# Mutating a minibinder against an Arcobacter aldolase

The target is a putative 4-hydroxy-4-methyl-2-oxoglutarate aldolase from Arcobacter.

Target sequence: MDYKKFSEISPCDYAGTLKRENFMDAGIKELWSNIPRISGPAFTVNMVAGENLALHRAIYEAPVGSIIVAQSNTMDYAVIGGNVATIAYNRGIVGFVIDGVVRDIAEIREKRIPMFGRGILAMPGTKKQAVPVNTPIIAGGINVNPGDIIVADEEGIAVIPKEKAEEIYQECKEKVKKESALSFEEWASRHKKNIDSFYE

Starting minibinder: GYSENQLHLIKFFENMAKENGLLPVDFSKLTPEEFDEFFRLFLKAVFEPSKFEEAYQEAKEKLPQLDPEAILQFFEFFQELVFNSS

Computed backbone of the complex, before any changes:
Amino acid sequence: MDYKKFSEISPCDYAGTLKRENFMDAGIKELWSNIPRISGPAFTVNMVAGENLALHRAIYEAPVGSIIVAQSNTMDYAVIGGNVATIAYNRGIVGFVIDGVVRDIAEIREKRIPMFGRGILAMPGTKKQAVPVNTPIIAGGINVNPGDIIVADEEGIAVIPKEKAEEIYQECKEKVKKESALSFEEWASRHKKNIDSFYE
Amino acid sequence: GYSENQLHLIKFFENMAKENGLLPVDFSKLTPEEFDEFFRLFLKAVFEPSKFEEAYQEAKEKLPQLDPEAILQFFEFFQELVFNSS
């Protein structure tokens, strides 16, 4: 499957086909401005709260083209910093979606490493307990399974079930094509008629 | 042959070893299956410190075509890198 094609369509346009449970909550957002839209299969990490070991292992295990999605289980300790993000990015990891906080944002921004999350905090986690990686998680208030397609940009984080990914892509592509074929005036006329029908 | 992911890992590993002056691990001597075994042992050595010696000894036994000193430096370098990272 060509995972890059999913970024041809914005999270806003996927919302026309997907459900609320396919979108992370508004607390998960770009952590530096103007991150280009990314897409790729999720490599998922359910962290031990206060630790960063599992994510550090994930950067080596995740296939090229993956987006690492982490459930940090705390807001008090950063799970990734500049060095780890750099290693992963240089190795072919497309970007990160962190349900939690990160550190070294100045370096991450300067290197233009795609990083989405809840915020920035200087305090790093520790390394104590090895746990399995690439298991089902909860991130941004929704289920994220290994291999689900992530599409992320400034509009938010869409999670496309891997089993339906091609179907959803084709459906969204057709809807965007139909909408772009309308002039703005045609769209506005249809919109007004629709709105007026609610107030009849 | 090697998968795309294996090739990227090998290239990354070779560059890291070169940039940091490590003895080269000659991945060209490994089949794809032997590379997966090396990688499994690498993860064990690097991310499970109490099992470092076990992983190193197993690598020497299972991958005798590799220079054991190169393996040791490689495992030690990456373990230090991981545990000194934030």

Every structure and binding outcome here is a prediction drawn from a modelled interface, and none has been measured.

## Step 1: Phe42 to Trp, Ser86 to Asp

The binder's Phe42, in helix 2, has no steady target contact. Its terminal Ser86 hydrogen-bonds to the target's Arg103 and rests against Pro124. With Trp and Asp in their places, would predicted binding be weaker or stronger?

Stronger, most likely, and this becomes the working design. Trp42 reaches the target's Tyr60, while Asp86 keeps Pro124 and makes a backbone hydrogen bond to Asn52. Elsewhere, the binder's Glu48 gains a salt bridge to Arg57 and its Phe78 slips away from Tyr60. The larger ring may cover Tyr60 better, though either mutation could be responsible.

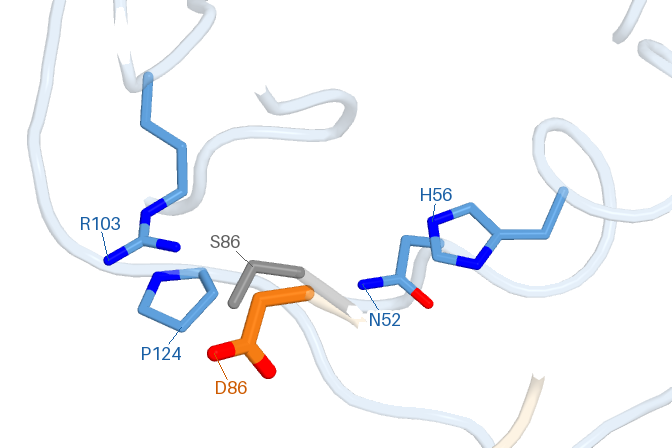
Ser86 to Asp near Asn52, His56, Arg103 and Pro124, with the old side chain gray, the new one orange and target residues blue. Each close-up shows one of several predicted models, with close polar atoms joined by dashes; the text follows the consensus of the predictions, so the two can differ.

## Step 2: Leu43 to Ile, Phe83 to Gly

Leu43, in helix 2, lies against the target's Arg57 and Glu61. Phe83, in helix 4, meets its Leu53 and Lys127. Do Ile and Gly make the modelled binder less effective?

Yes, it is predicted to bind less well, so neither stays. Ile43 keeps both partners, but Gly83 loses Leu53 and only grazes Lys127. The binder's Asp86 also ends up near the target's like-charged Asp104. Losing the ring's hydrophobic packing seems the likelier cost.

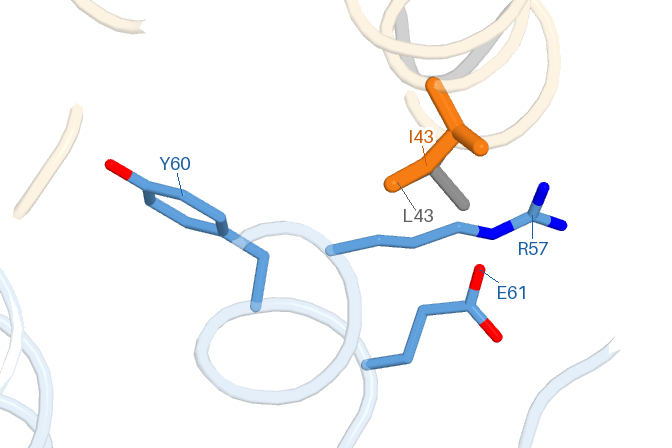
Leu43 to Ile, beside the target's Arg57, Tyr60 and Glu61.

## Step 3: His8 to Phe, Phe12 to Leu

Both positions lie in helix 1, where His8 touches the target's Val64 and Phe12 spans its Tyr60, Ile87 and Arg91. How does computed binding shift, if at all, with Phe at 8 and Leu at 12?

It shifts downward, and the pair is dropped. Phe8 trades Val64 for Arg91, and Leu12 retains only Tyr60. Helix 1 seems to lose some grip, but this step cannot say which mutation is to blame.

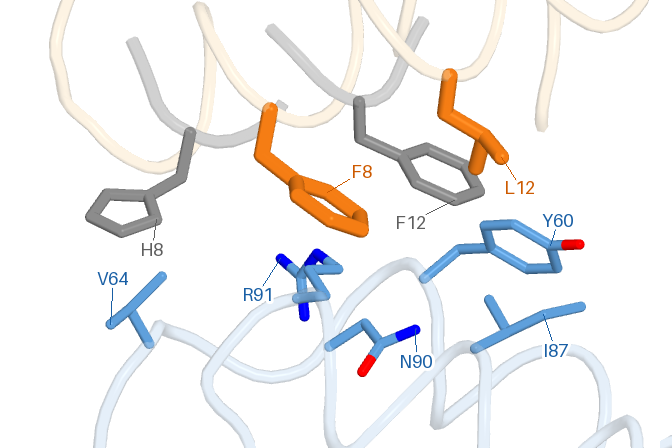
His8 to Phe and Phe12 to Leu, with the target's Tyr60, Val64, Ile87 and Arg91.

## Step 4: Phe47 to Leu, Leu81 to Lys

Phe47, in helix 2, nestles among the target's Leu53, His56, Arg57 and Tyr60. Leu81, in helix 4, only brushes Tyr60. Would Leu at 47 and Lys at 81 be expected to raise or lower binding?

Lower it, and sharply, so the working design stands. The variant has no reliable bound arrangement from which to read contacts. Leucine may be too small for the space Phe47 fills, and lysine may disturb the binder's own packing.

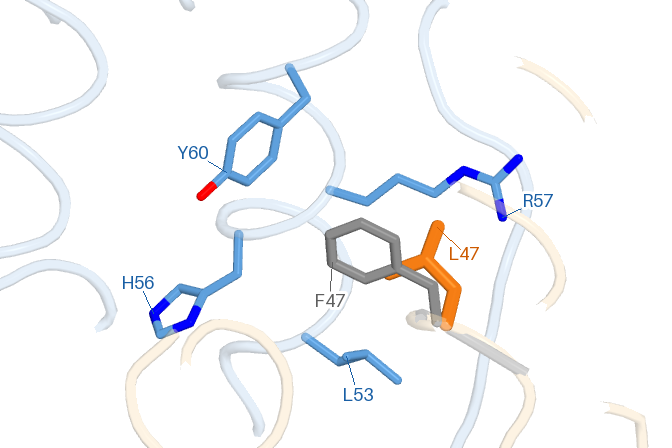
Phe47 to Leu, overlaid on the working design's pose, with the target's Leu53, His56, Arg57 and Tyr60.

## Step 5: Phe39 to Asn, Ser85 to Asp

Phe39, in helix 2, leans on the target's Tyr60 and Glu61. Ser85, in the tail, hydrogen-bonds to its His56 and, through the backbone, to Lys127. How do Asn and Asp affect the predicted favourability of binding?

It goes down steeply, and both are discarded. No convincing complex emerges. Asn39 removes a hydrophobic surface, while Asp85 brings a charge where a neutral hydroxyl sat, and either could be costly.

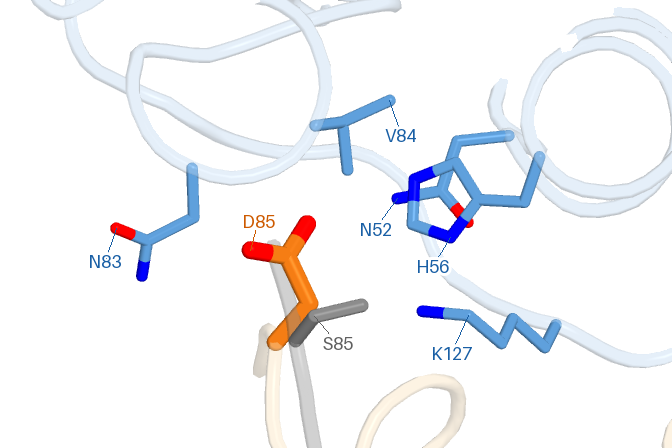
Ser85 to Asp, among the target's Asn52, His56, Asn83, Val84 and Lys127.

## Step 6: Phe12 to Leu, Ser85 to Thr

Phe12 still covers the target's Tyr60, Ile87 and Arg91, and Ser85 bonds to His56 and Lys127. Would Leu and Thr here give weaker or stronger modelled binding?

Stronger, most likely, and both join the working design. Leu12 holds Tyr60 and Ile87 but releases Arg91. Thr85 keeps the backbone bond to Lys127 and now packs against His56 instead of hydrogen-bonding to it, so its extra methyl may improve the fit. Leu12 also appeared in step 3, which suggests that its accompanying mutation matters.

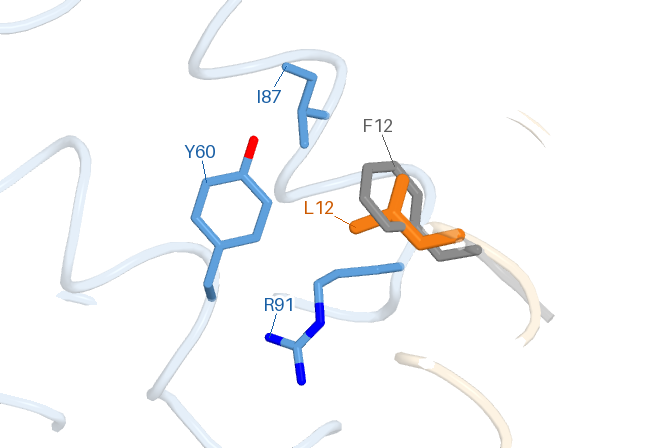
Phe12 to Leu, facing the target's Tyr60, Ile87 and Arg91.

## Step 7: Leu12 to Phe, Asp86 to Ser

In the working design, Leu12 contacts the target's Tyr60 and Ile87, while Asp86 now forms a salt bridge with Arg103 and touches Pro124. Does restoring Phe and Ser make the binder less effective in the prediction?

Yes, less effective, so Leu12 and Asp86 remain. Phe12 reaches the same partners as leucine, whereas Ser86 keeps only Pro124. The lost charge pairing with Arg103 is the most plausible explanation.

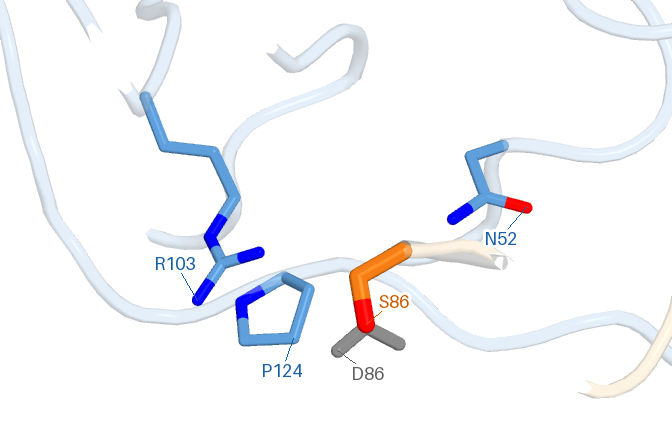
Asp86 to Ser, near the target's Asn52, Arg103 and Pro124.

## Step 8: Leu12 to Ala, Phe13 to Asn

Next to Leu12, with its hold on the target's Tyr60 and Ile87, Phe13 scarcely reaches Tyr60. Which way does computed binding move with Ala at 12 and Asn at 13?

Far downward, and neither is kept. The binder cannot be placed with confidence. Removing two neighbouring hydrophobic side chains probably strips the interface, loosens the binder's core, or both.

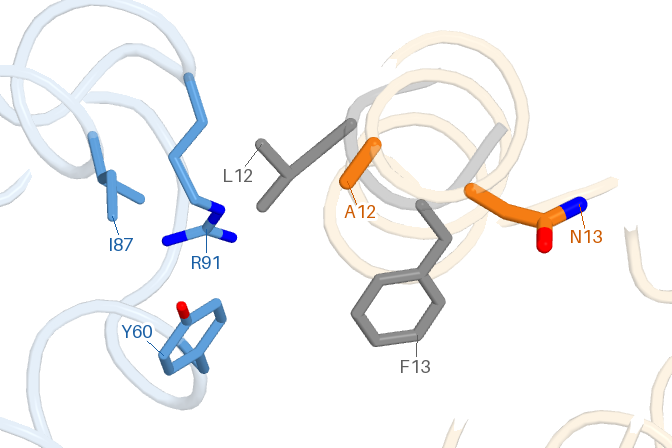
Leu12 to Ala and Phe13 to Asn, overlaid on the working design's pose, with the target's Tyr60, Ile87 and Arg91.

## Step 9: Leu43 to Tyr, Thr85 to Val

Leu43 sits against the target's Arg57 and Glu61. Thr85 rests on His56, its backbone bonded to Lys127. Should we expect Tyr and Val to raise or lower binding?

Lower it, by a wide margin in the prediction, so the pair is set aside. The docking becomes uncertain. Tyrosine may crowd a site that accommodates leucine, and valine, although shaped like threonine, lacks a hydroxyl that may suit the polar surroundings.

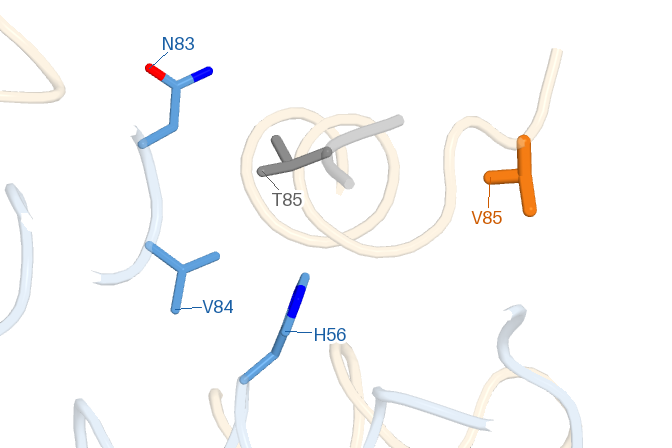
Thr85 to Val, overlaid on the working design's pose, with the target's His56, Asn83 and Val84.

## Step 10: Leu12 to Met, Phe78 to Arg

Leu12 meets the target's Tyr60 and Ile87, and Phe78, in helix 4, lies at the fringe of Tyr60. What do Met and Arg do to the modelled favourability of binding?

It falls heavily, leaving the working design unchanged. No dependable binding mode is found. Methionine is a fairly conservative replacement, so suspicion falls on Arg78, which may put a charge among the binder's hydrophobic side chains.

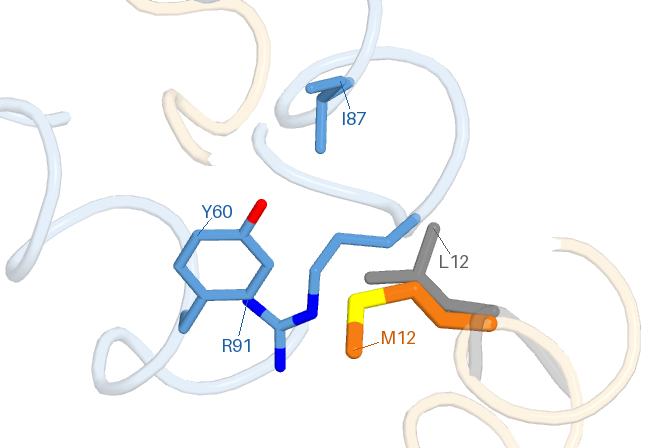
Leu12 to Met, overlaid on the working design's pose, with the target's Tyr60, Ile87 and Arg91.

## Step 11: His8 to Asn, Arg40 to Glu

His8 touches the target's Val64 and here also hydrogen-bonds to the backbone of Arg91. Arg40, in helix 2, has no lasting target contact. Is the variant with Asn and Glu predicted to bind more weakly or more strongly?

More strongly, and it becomes the working design. Asn8 keeps both interactions and adds packing and another hydrogen bond with Arg91, to which the binder's Asn5 now bonds too. This polar network may outweigh the loss of the Leu12 contact with Ile87 and the Glu48 salt bridge to Arg57. Glu40 stays clear of the target, though its charge could contribute.

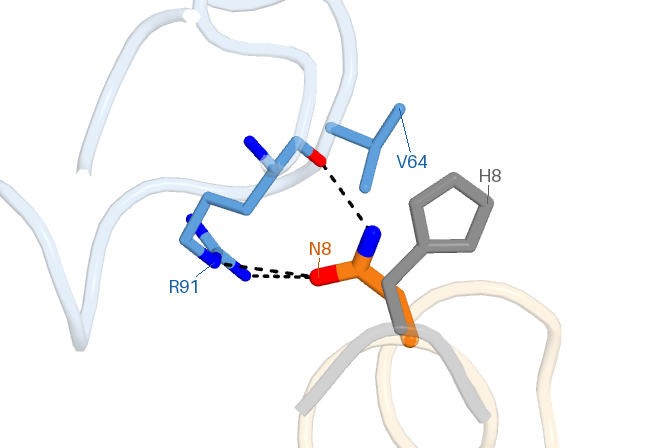
His8 to Asn, beside the target's Val64 and Arg91.

## Step 12: Phe47 to Ser, Val82 to Tyr

Phe47 fills the space between the target's Leu53, His56, Arg57 and Tyr60. Val82, in helix 4, holds Lys127 through packing and a backbone hydrogen bond. Do Ser and Tyr leave the modelled binder less effective?

Yes, far less, and both are rejected. Its position on the target is no longer well defined. Serine would leave the Phe47 site largely empty, and tyrosine may be too bulky beside Lys127.

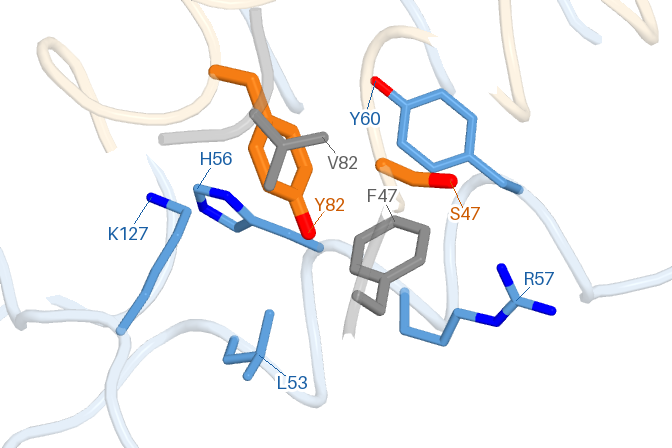
Phe47 to Ser and Val82 to Tyr, with the target's Leu53, His56, Arg57, Tyr60 and Lys127.

## Step 13: Phe39 to Trp, Val82 to Arg

Phe39 lies on the target's Tyr60 and Glu61, and Val82 adjoins its Lys127. How does predicted binding respond to Trp at 39 and Arg at 82?

It drops a long way, so neither is carried forward. No trustworthy complex results. Arg82 would bring a positive charge next to Lys127, and Trp39 might overfill its space, but the two effects cannot be separated.

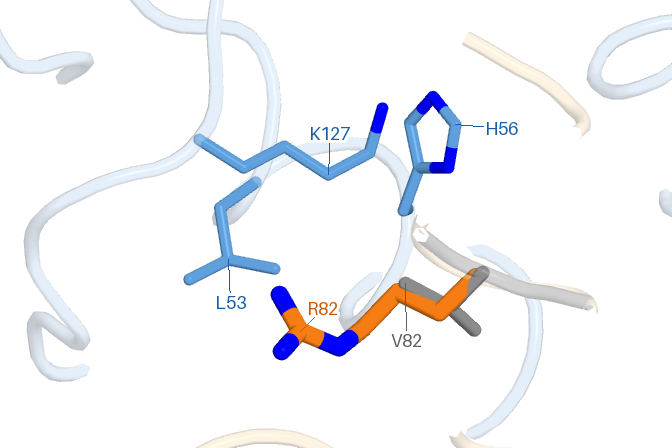
Val82 to Arg, overlaid on the working design's pose, with the target's Leu53, His56 and Lys127.

## Step 14: Phe47 to Asp, Phe83 to Leu

These two rings share the target's Leu53, with Phe47 also meeting His56, Arg57 and Tyr60, and Phe83 meeting Lys127. Would Asp and Leu be expected to raise or lower binding?

Lower it greatly, most likely, and both phenylalanines stay. The bound geometry is again unresolved. Even with Arg57 nearby, a carboxylate probably cannot replace the ring's packing. Every replacement of Phe47 has fared this way, although always alongside a second mutation.

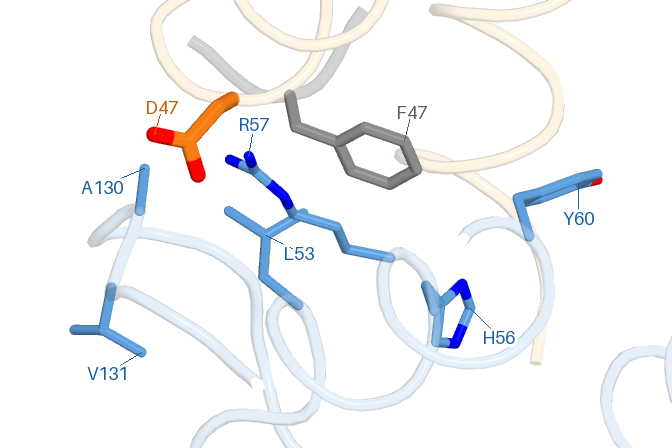
Phe47 to Asp, overlaid on the working design's pose, with the target's Leu53, His56, Arg57 and Tyr60.

## Step 15: Asn8 to His, Ala17 to Glu

Asn8 packs against the target's Val64 and Arg91 and hydrogen-bonds to both the backbone and side chain of Arg91. Ala17, further along helix 1, makes no steady target contact. How do His and Glu affect the computed favourability of binding?

It goes down, and the working design is retained. His8 keeps Val64 and the backbone bond but loses the other Arg91 interactions, while Glu17 gains no partner. Together with step 11, this points toward asparagine at position 8, though neither step tests it alone.

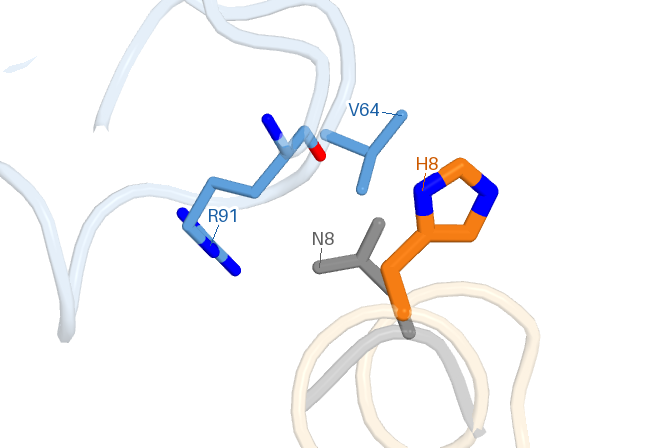
Asn8 to His, beside the target's Val64 and Arg91.

## What this target wants from a binder

The best design comes from step 11 and is predicted to bind far better than the start, with a confidently modelled interface. It carries Asn8, Leu12, Glu40, Trp42, Thr85 and Asp86.

Final sequence: GYSENQLNLIKLFENMAKENGLLPVDFSKLTPEEFDEFFELWLKAVFEPSKFEEAYQEAKEKLPQLDPEAILQFFEFFQELVFNTD

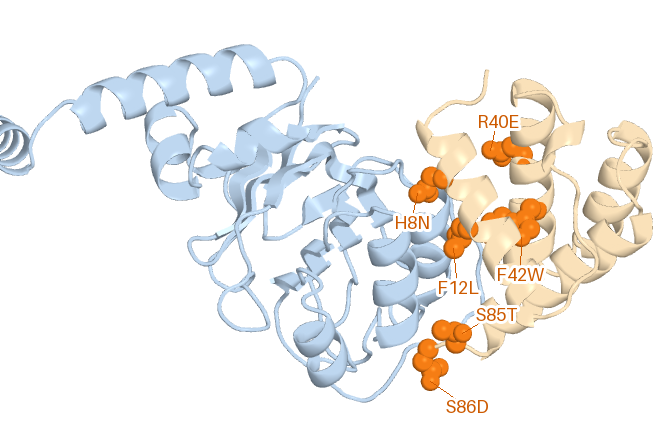
The whole final complex, with the target pale blue, the binder pale orange and side chains that differ from the start as orange spheres.

Because mutations came in pairs, each preference is an inference. The predictions favor a hydrophobic centre, with the binder's Leu12, Phe39, Trp42 and Phe47 gathered around the target's Tyr60. Phe47 and Phe83 supply aromatic rings against the target's Leu53, and the medium-sized Leu43 fits against Arg57 and Glu61.

At the edges, they favor polar partners. The binder's Asn5 and Asn8 offer amides to the target's Val64 and Arg91. A compact Val82 and a small, neutral Thr85 hold Lys127 through backbone bonds, and an acidic residue at 86 pairs with Arg103.

The predictions argue against shrinking the rings at 47 and 83, enlarging 43 or 82, and placing a charge at 85. They also discourage polar replacements at 13, 39, 78 and 81, since even hydrophobic residues that hardly reach the target may support the binder's fold.